The target is a sulfotransferase domain-containing protein from Pseudomonadota, possibly a single domain of it.

Target sequence: MKIDSVKIFGERHTGTNALNLFLRENFELKFKYYEFLGWKHRLAPEKVEWMKHDTNNVLFIFLFRNPYTWLNSMYKEPYYHHYLKINDRSFEEFIKFSIEDYENSICLWNLKNDSYLRMSKEVKYSLNIRIEDFRLDQSKIHALIAEIMGIESAEFIAFTNYVNGRGIEITKDIDKSLTIPELTNSEINYINSFLSRSIMKEIGYDFL

Starting nanobody, numbered sequentially along the chain: EVQLVESGGGLVQAGGSLRLSCVASGITIRGGLLAWYRQPPGNERDWVATIFGSSTYYADSVKGRFTVSRDNAKNTLYLQMNSLEPEDTATYYCWDDDGDIWGQGTLVTVSS

Co-folded model of the target and the binder:
């Protein structure tokens, strides 16, 4: 078996914690964290950086989330950006607010996910997962990973205990949070004016 | 303001024990993924241990000697280090995965 370790990349609110727990229940893998190519929510490293590391036995998994549900999730749980007073703003104000040196959260979504898509095509072993597909059909994702690892017969253990980045269980709310929220025409027009059409198409998300 | 502050480092004889603390402020660490890293003199940061929920994970070099734990009431992460070896000499950092937040480190020196 050539693959013995995993590195997960994905933006905040894409289910990286749930995937981590799922993998631990289903596979014998060494988990790579900050010490291997930095933070899981960073822009994916460029080839000149990641080629300095031994990646030959690493499965890279990249997590994606529908941008409309992702924006709503970031608005409701802005992590450490509460000190920037994001919570004092309406959703329409939030999507226009600059964040982490990005013009807005939509630009952040575009650039993070573009970096993940680029790296996924360059590394030896990779798998792209949408959180929506992970929620709906974990056995298919399990089978894909087992195939990549060369495991002929692997027991599938479903994962149902979703947690947010602070370790708080959100299992009962996950289906609601993955449902596209009611948005005004003004909000949709703004979001769509920034969303990358090529990134949306490549990941397989539809515009509203 | 979000901070992680390590303490408990110092000079210890080989075979000895130390307990490191990492006090969090501005965030709750309950149930989240947190880790200890160490940077030996003149070297890069190495992963030591991770806690995520109630589960703990360890680098092979410290397995059986080190124990990571969390006290939610004190919002504090701990690293219990037993059977210390000179190779454990390093600056130890705590790290919060959720925010990519580092403490400033606490120095551990293990003398032979």
């Amino acid at each position: 078996m050539k693959i013995d370790s995993v590195k997960i990349f994905g933006e905040r609110h894409t289910g990286t914690n749930a995937l981590n727990l799922f993998l631990r229940e289903n596979f014998e893998l060494k988990f790579k964290y900050y010490e291997f190519l930095g933070w899981k929510h960073r822009l994916a490293p460029e080839k000149v950086e990641w080629m300095k590391h031994d990646t030959n036995n690493v499965l890279f998994i990249f997590l994606f989330r529908n941008p409309y549900t992702w924006l709503n999730s970031m608005y409701k749980e802005p992590y450490y950006h509460h000190y920037l007073k994001i919570n004092d703003r309406s959703f329409e104000e939030f999507i226009k607010f600059s964040i982490e040196d990005y013009e807005n959260s939509i630009c952040l979504w575009n650039l993070k996910n573009d970096s993940y898509l680029r790296m996924s095509k360059e590394v030896k072993y990779s798998l792209n997962i949408r959180i929506e597909d992970f929620r709906l059909d974990q056995s298919k994702i399990h089978a894909l990973i087992a195939e990549i690892m060369g495991i002929e017969s692997a027991e599938f253990i479903a994962f149902t205990n979703y947690v947010n980045g602070r370790g708080i269980e959100i299992t009962k709310d996950i289906d609601k949070s993955l449902t596209i929220p009611e948005l005004t025409n003004s909000e949709i027009n703004y979001i769509n004016s920034f969303l990358s059409r090529s990134i949306m198409k490549e990941i397989g998300y539809d515009f509203l | 303001e979000v901070q992680l502050v390590e303490s408990g480092g110092g000079l210890v004889q080989a075979g000895g024990s130390l307990r490191l603390s990492c006090v969090a402020s501005g965030i709750t660490i309950r149930g989240g993924l947190l880790a200890w890293y160490r940077q030996p003199p003149g070297n890069e940061r190495d992963w030591v241990a991770t806690i995520f929920g109630s589960s703990t994970y360890y680098a092979d070099s410290v397995k059986g000697r080190f124990t990571v734990s969390r006290d939610n009431a004190k919002n504090t992460l701990y690293l219990q280090m037993n059977s210390l070896e000179p190779e454990d000499t390093a600056t130890y950092y705590c790290w919060d995965d959720d925010g990519d937040i580092w403490g400033q480190g606490t120095l551990v020196t293990v003398s032979s």

All structures and binding effects described here are computed, and none has been measured.

## Mutant 1: F52L and D97V

With F52L in CDR2 and D97V in CDR3, the modelled interaction gets much weaker, and no reliable pose emerges. In the starting design, Phe52 rests against the target's helical Asn17, Asn20 and Leu21. Asp97 forms a salt bridge with target Lys40 and a backbone hydrogen bond to target Trp39. Leucine keeps position 52 hydrophobic, whereas valine cannot pair with lysine, so the lost charge is the likelier cause.

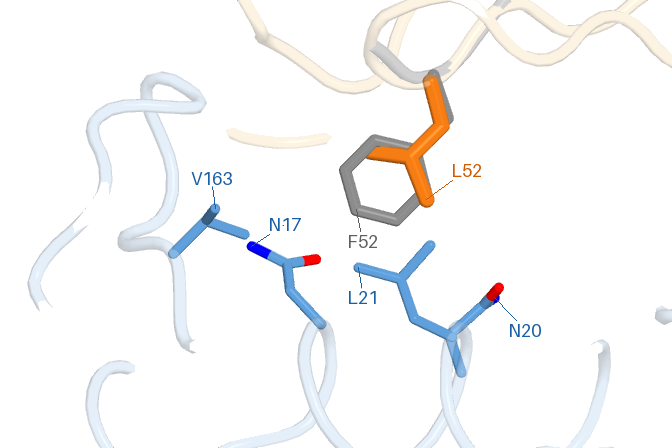
F52L near target Asn17, Asn20 and Leu21, overlaid on the earlier pose, with the old side chain gray, the new one orange and target residues blue. Throughout, dashed lines are the polar contacts of just the one model drawn; the text counts only contacts that most of the models share.

## Mutant 2: D96N and D97W

The CDR3 pair D96N and D97W is expected to reduce affinity sharply. Asp96 originally hydrogen-bonds to target Tyr80, which asparagine could in principle still do. Tryptophan, however, puts a bulky, uncharged ring in place of the partner for target Lys40. The mutant's placement is too uncertain to confirm either effect.

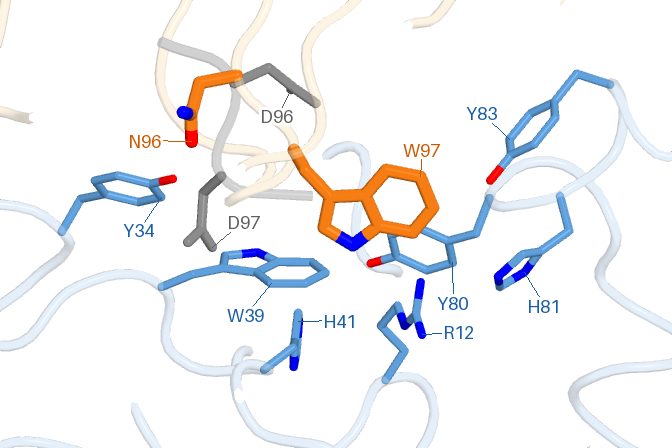
D96N and D97W with target Tyr34, Trp39, His41 and Tyr80.

## Mutant 3: I27W and D100F

Combining I27W in CDR1 with D100F in CDR3 comes out far behind in the prediction. Ile27 lies against target Tyr80, and Asp100 against target Tyr34 and Trp39. Aromatic partners might seem to suit these rings, but the mutant has no dependable pose, perhaps because there is too little room.

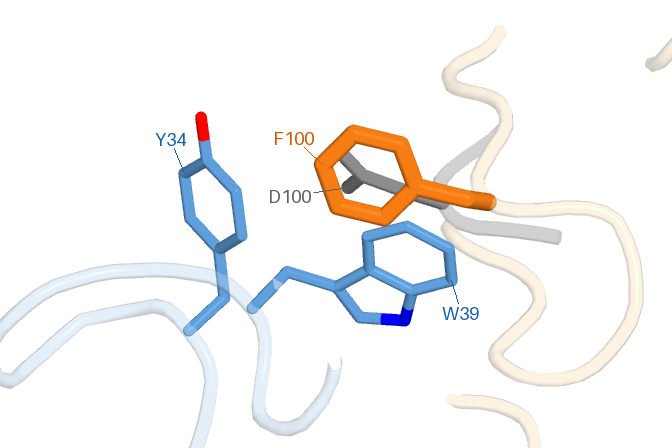
D100F beside target Tyr34 and Trp39, overlaid on the earlier pose.

## Mutant 4: R30K and D98E

R30K in CDR1 and D98E in CDR3 leave predicted affinity about the same. Lys30, like the arginine, only grazes the target loop at Arg166 and Gly167. The longer Glu98 retains the aspartate's contacts with target Tyr79 and Gly165 and also reaches Arg166. Both mutations conserve charge and appear tolerated, but neither is kept.

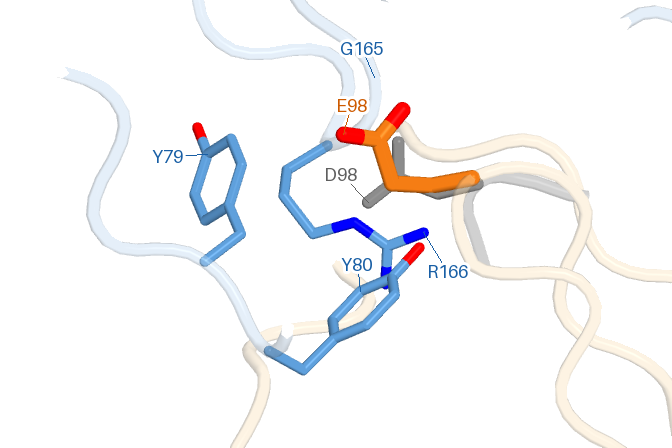
D98E among target Tyr79, Tyr80, Gly165 and Arg166.

## Mutant 5: T50N and F52V

The CDR2 mutant carrying T50N and F52V is expected to be a much weaker binder, and it cannot be placed reliably. Thr50 only brushes target Tyr33, while Phe52 covers the target helix. Valine may be too short to span that surface, though a polar asparagine at position 50 could also be responsible.

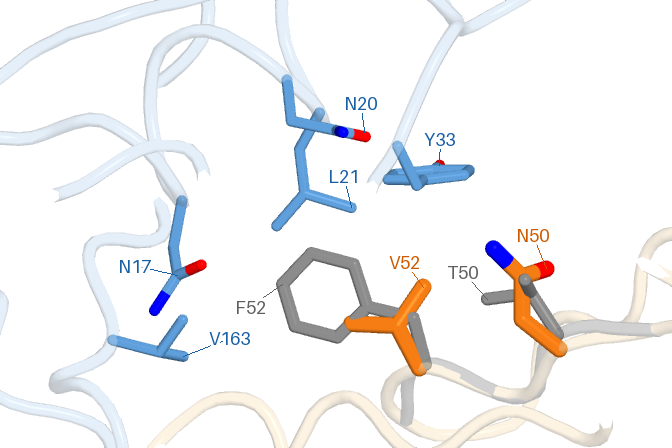
T50N and F52V near target Asn17, Asn20, Leu21 and Tyr33, overlaid on the earlier pose.

## Mutant 6: L33I and W95Y

L33I in CDR1 plus W95Y in CDR3 greatly weakens the modelled interaction. The binder's Leu33 and Trp95 sit against the target's Tyr33 and Tyr34, respectively. Isoleucine branches closer to the backbone and tyrosine offers a smaller ring, so either might spoil the fit. No trustworthy pose is available to tell them apart.

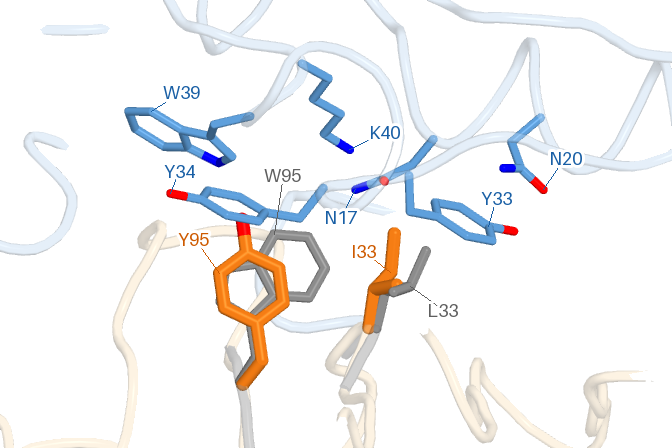
L33I and W95Y near target Tyr33, Tyr34 and Trp39, overlaid on the earlier pose.

## Mutant 7: G32N and Y57F

With G32N in CDR1 and Y57F in CDR2, the mutant falls far behind in the prediction, and its pose is uncertain. Tyr57 lies along target Arg24 and hydrogen-bonds to it, but phenylalanine lacks the hydroxyl. Gly32 sits at the edge of the target's Gly165 to Gly167 stretch, where adding a side chain might crowd the interface or strain CDR1.

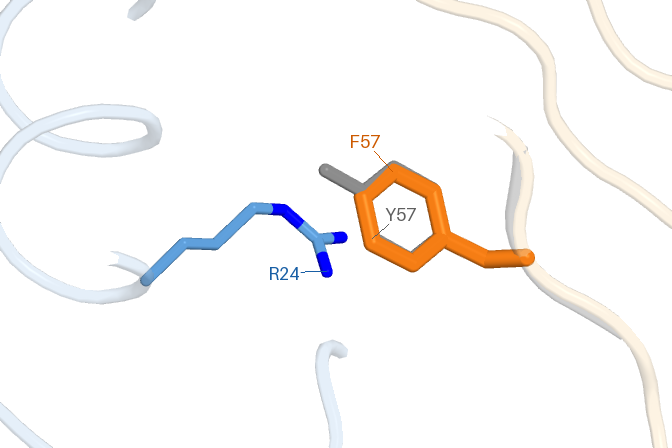
Y57F beside target Arg24, overlaid on the earlier pose.

## Mutant 8: L33R and W95N

A large drop in affinity is predicted for L33R with W95N. No convincing pose results, but the chemistry suggests why: the hydrophobic partners of target Tyr33 and Tyr34 give way to a charged side chain and a small polar one, both costly to bury.

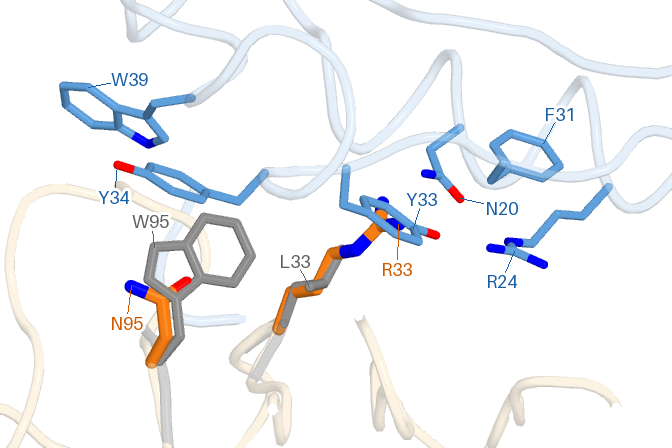
L33R and W95N near target Arg24, Tyr33, Tyr34 and Trp39, overlaid on the earlier pose.

## Mutant 9: I27V and D96G

I27V together with D96G is expected to make a far weaker binder. Both original residues touch target Tyr80. Valine offers it less surface, and glycine has no side chain for hydrogen bonding and may loosen CDR3. These remain inferences, as the mutant's position is unresolved.

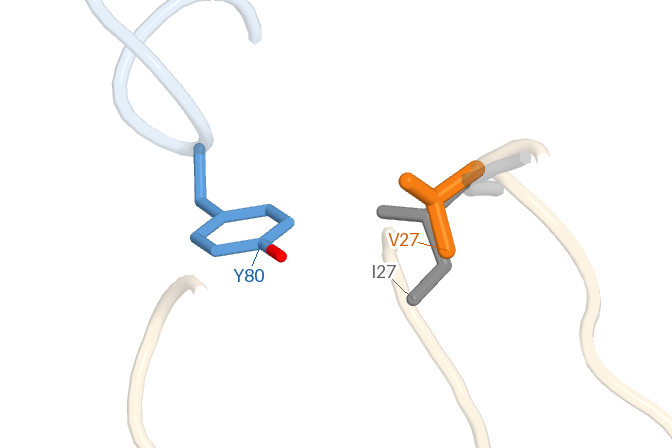
I27V beside target Tyr80, overlaid on the earlier pose.

## Mutant 10: Y57W, D97L and D98T

The modelled interaction weakens greatly under Y57W, D97L and D98T, leaving no credible pose. Tryptophan enlarges the ring facing target Arg24, while CDR3 loses two negative charges, including the one paired with target Lys40. Loss of that salt bridge is again a plausible cause, though it is not isolated.

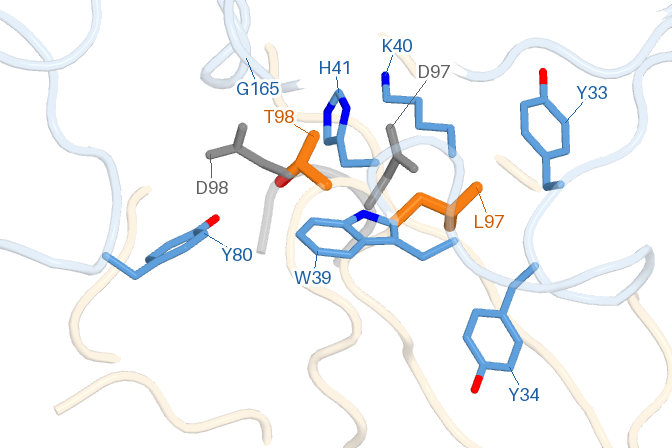
D97L and D98T near target Trp39, Lys40, Tyr80 and Gly165, overlaid on the earlier pose.

## Mutant 11: G31V and D97G

G31V in CDR1, paired with D97G, is expected to reduce affinity markedly. Gly31 makes only glancing contact with target Arg166 and Gly167, whereas Asp97 holds target Lys40. The pose is again unreliable. Small, medium and large uncharged replacements for Asp97 have all fared badly, pointing to its charge. The starting design remains the running best.

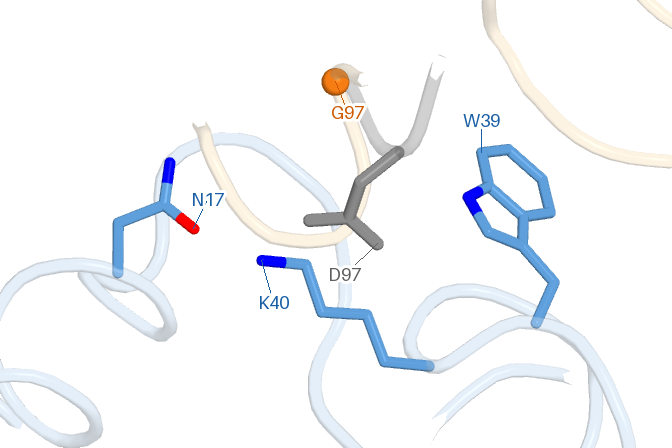
D97G with target Asn17, Trp39 and Lys40.

## Mutant 12: L33F, F52L and S54D

The combination of L33F, F52L and S54D comes out ahead in the prediction and becomes the running best. The larger Phe33 keeps the contact with target Tyr33 and extends to Asn17, and framework Trp47 now meets that tyrosine too. Leu52 touches the same three helix residues as the phenylalanine did, while position 54, in CDR2, still has no lasting contact.

Better packing around target Tyr33 may explain the gain, although no single mutation can be credited. Leucine's acceptance here also casts further suspicion on D97V in mutant 1.

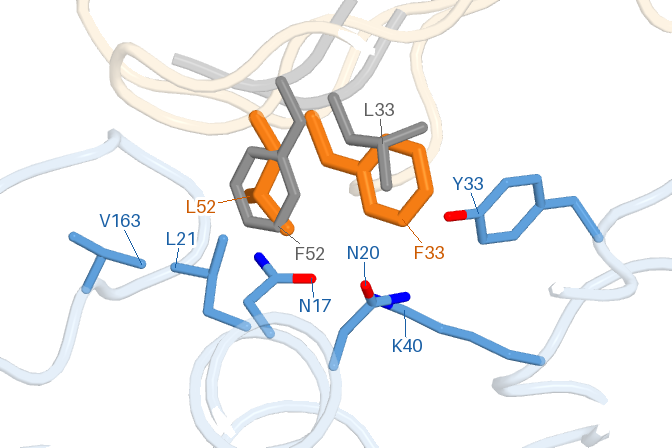
L33F and F52L with target Asn17, Asn20, Leu21 and Tyr33.

## Mutant 13: T28N and G99N

Adding T28N in CDR1 and G99N in CDR3 is expected to enhance affinity, and both are carried forward. In the preceding design, Gly99 only skims target Trp39 and Tyr80. Asparagine supplies a side chain that rests against Tyr80, the more visible explanation for the gain, since Asn28 stays as marginal to target Arg166 as the threonine was.

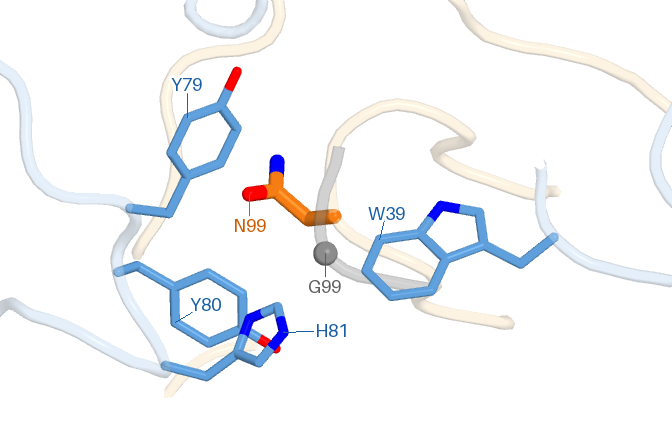
G99N among target Trp39, Tyr79, Tyr80 and His81.

## Mutant 14: G26A and L52I

With G26A in CDR1 and L52I, the prediction is essentially level, so the running best stands. Ile52 preserves the contacts with target Asn17, Asn20 and Leu21, suggesting that this surface accepts differently shaped hydrophobic side chains. Ala26 gives up a faint contact with target Tyr80, and Asp98 loses its contact with target Gly165, at no evident net cost.

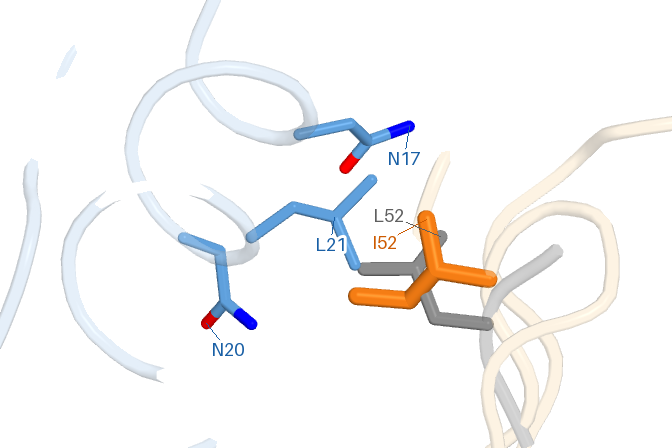
L52I against target Asn17, Asn20 and Leu21.

## Mutant 15: L52K and N99S

L52K with N99S is expected to bind far more weakly than the running best. The nanobody adopts a different pose, in which Lys52 has left the helix for target Trp39, pairing with target Glu100 but also approaching the positively charged Arg12. Ser99 touches target Tyr33 instead of Tyr80. The original site probably suits a charged residue at 52 poorly, and the new salt bridge does not rescue the mutant.

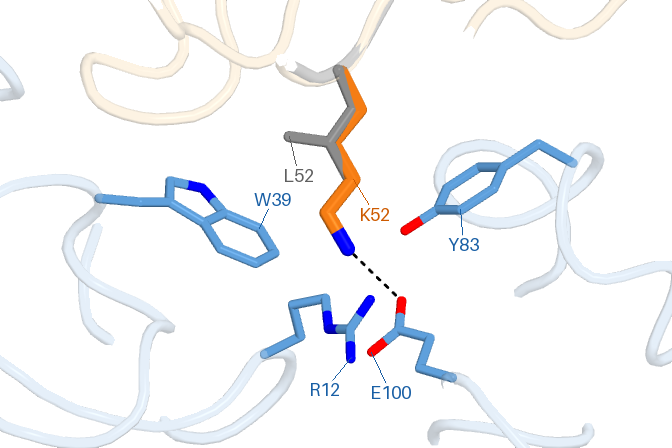
L52K near target Arg12, Trp39, Tyr83 and Glu100, with the old binder overlaid on the new pose.

## Mutant 16: N28G and D98S

Introducing N28G and D98S makes the modelled interaction much weaker. In the running best, Asp98 hydrogen-bonds to target Asn17, forms a salt bridge with Lys40 and touches Gly165. Ser98 loses all of these and lies against target Tyr79. Gly28 forfeits only a slight contact with target Arg166, so the missing carboxylate probably matters more, consistent with the earlier tolerance of glutamate at 98.

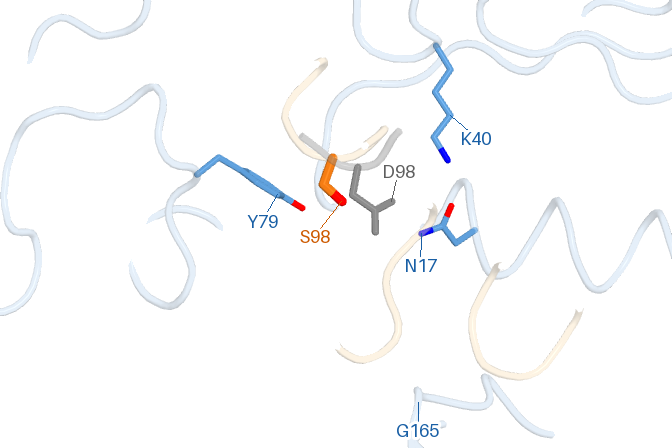
D98S with target Asn17, Lys40, Tyr79 and Gly165.

## Mutant 17: R30E and D100G

R30E and D100G yield what is expected to be a stronger binder, which takes over as the running best. Glu30 remains at the fringe of target Arg166, Gly167 and Ile168, and Gly100 retains only a trace of the aspartate's contact with target Trp39. The contacts do not explain the gain. Reversing the charge near Arg166 may help, as may removing a carboxylate from beside an aromatic ring.

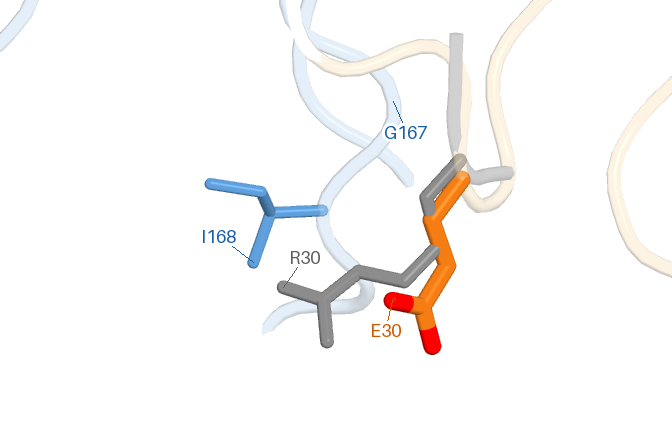
R30E near target Gly167 and Ile168.

## Mutant 18: G31L and Y57F

Predicted affinity hardly moves with G31L and Y57F, and neither is adopted. Leu31 grazes target Val163 and Asn164, where glycine grazed Val163 and Gly167. Phe57 keeps the contact with target Arg24 and adds Leu21, while Asn99 loses its packing against target Tyr80. Tyr57 no longer hydrogen-bonds to Arg24 in the running best, which may be why its hydroxyl seems dispensable here.

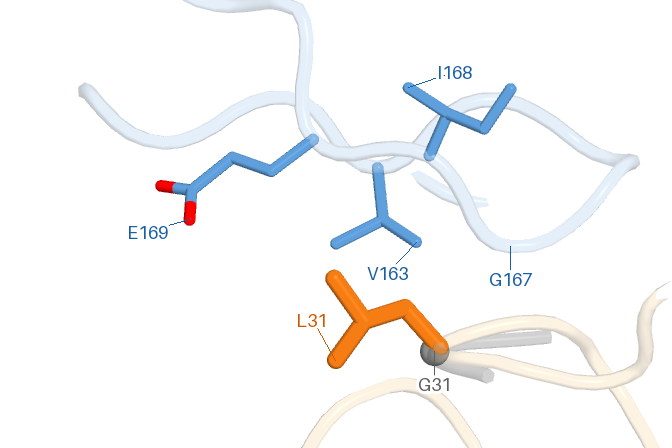
G31L near target Val163, Gly167, Ile168 and Glu169.

## What the predictions favor

The best design overall is mutant 17, which carries T28N, R30E, L33F, F52L, S54D, G99N and D100G. It comes out far ahead of the starting nanobody in the prediction, with a confidently modelled interface.

Final sequence: EVQLVESGGGLVQAGGSLRLSCVASGINIEGGFLAWYRQPPGNERDWVATILGDSTYYADSVKGRFTVSRDNAKNTLYLQMNSLEPEDTATYYCWDDDNGIWGQGTLVTVSS

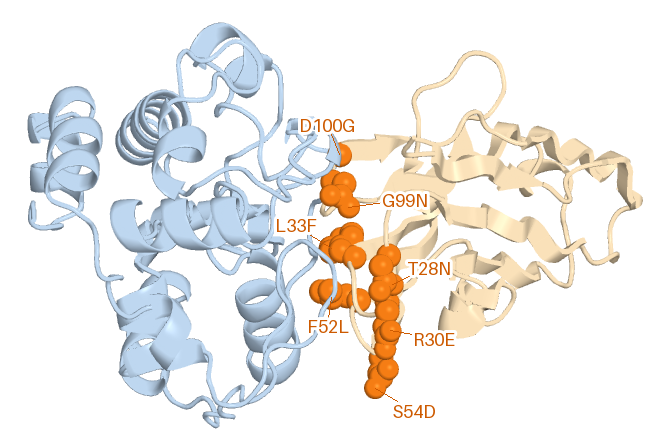
The final complex, with the target pale blue, the binder pale orange and side chains that differ from the start as orange spheres.

The predictions favor acidic residues at binder positions 97 and 98, both paired with target Lys40, with Asp98 also bonding to Asn17. The target's loop at Tyr33, Tyr34 and Trp39 is best met by aromatic side chains: the binder's Phe33, Tyr37, Trp47, Trp95 and Trp102, with Tyr37 also hydrogen-bonding to target Glu35. The target helix suits leucine or isoleucine at binder position 52 and tyrosine or phenylalanine at 57, beside Arg24. Target Tyr80 is covered by the binder's Val2, Asn99 and Ile101.

Because mutations were always combined, the cautions are inferences. The predictions argue against neutralizing 97 or 98, placing a positive charge at 33 or 52, shrinking Trp95, or adding bulk at 27 and 100 together. Peripheral positions such as 30 and 31 appear to leave more freedom.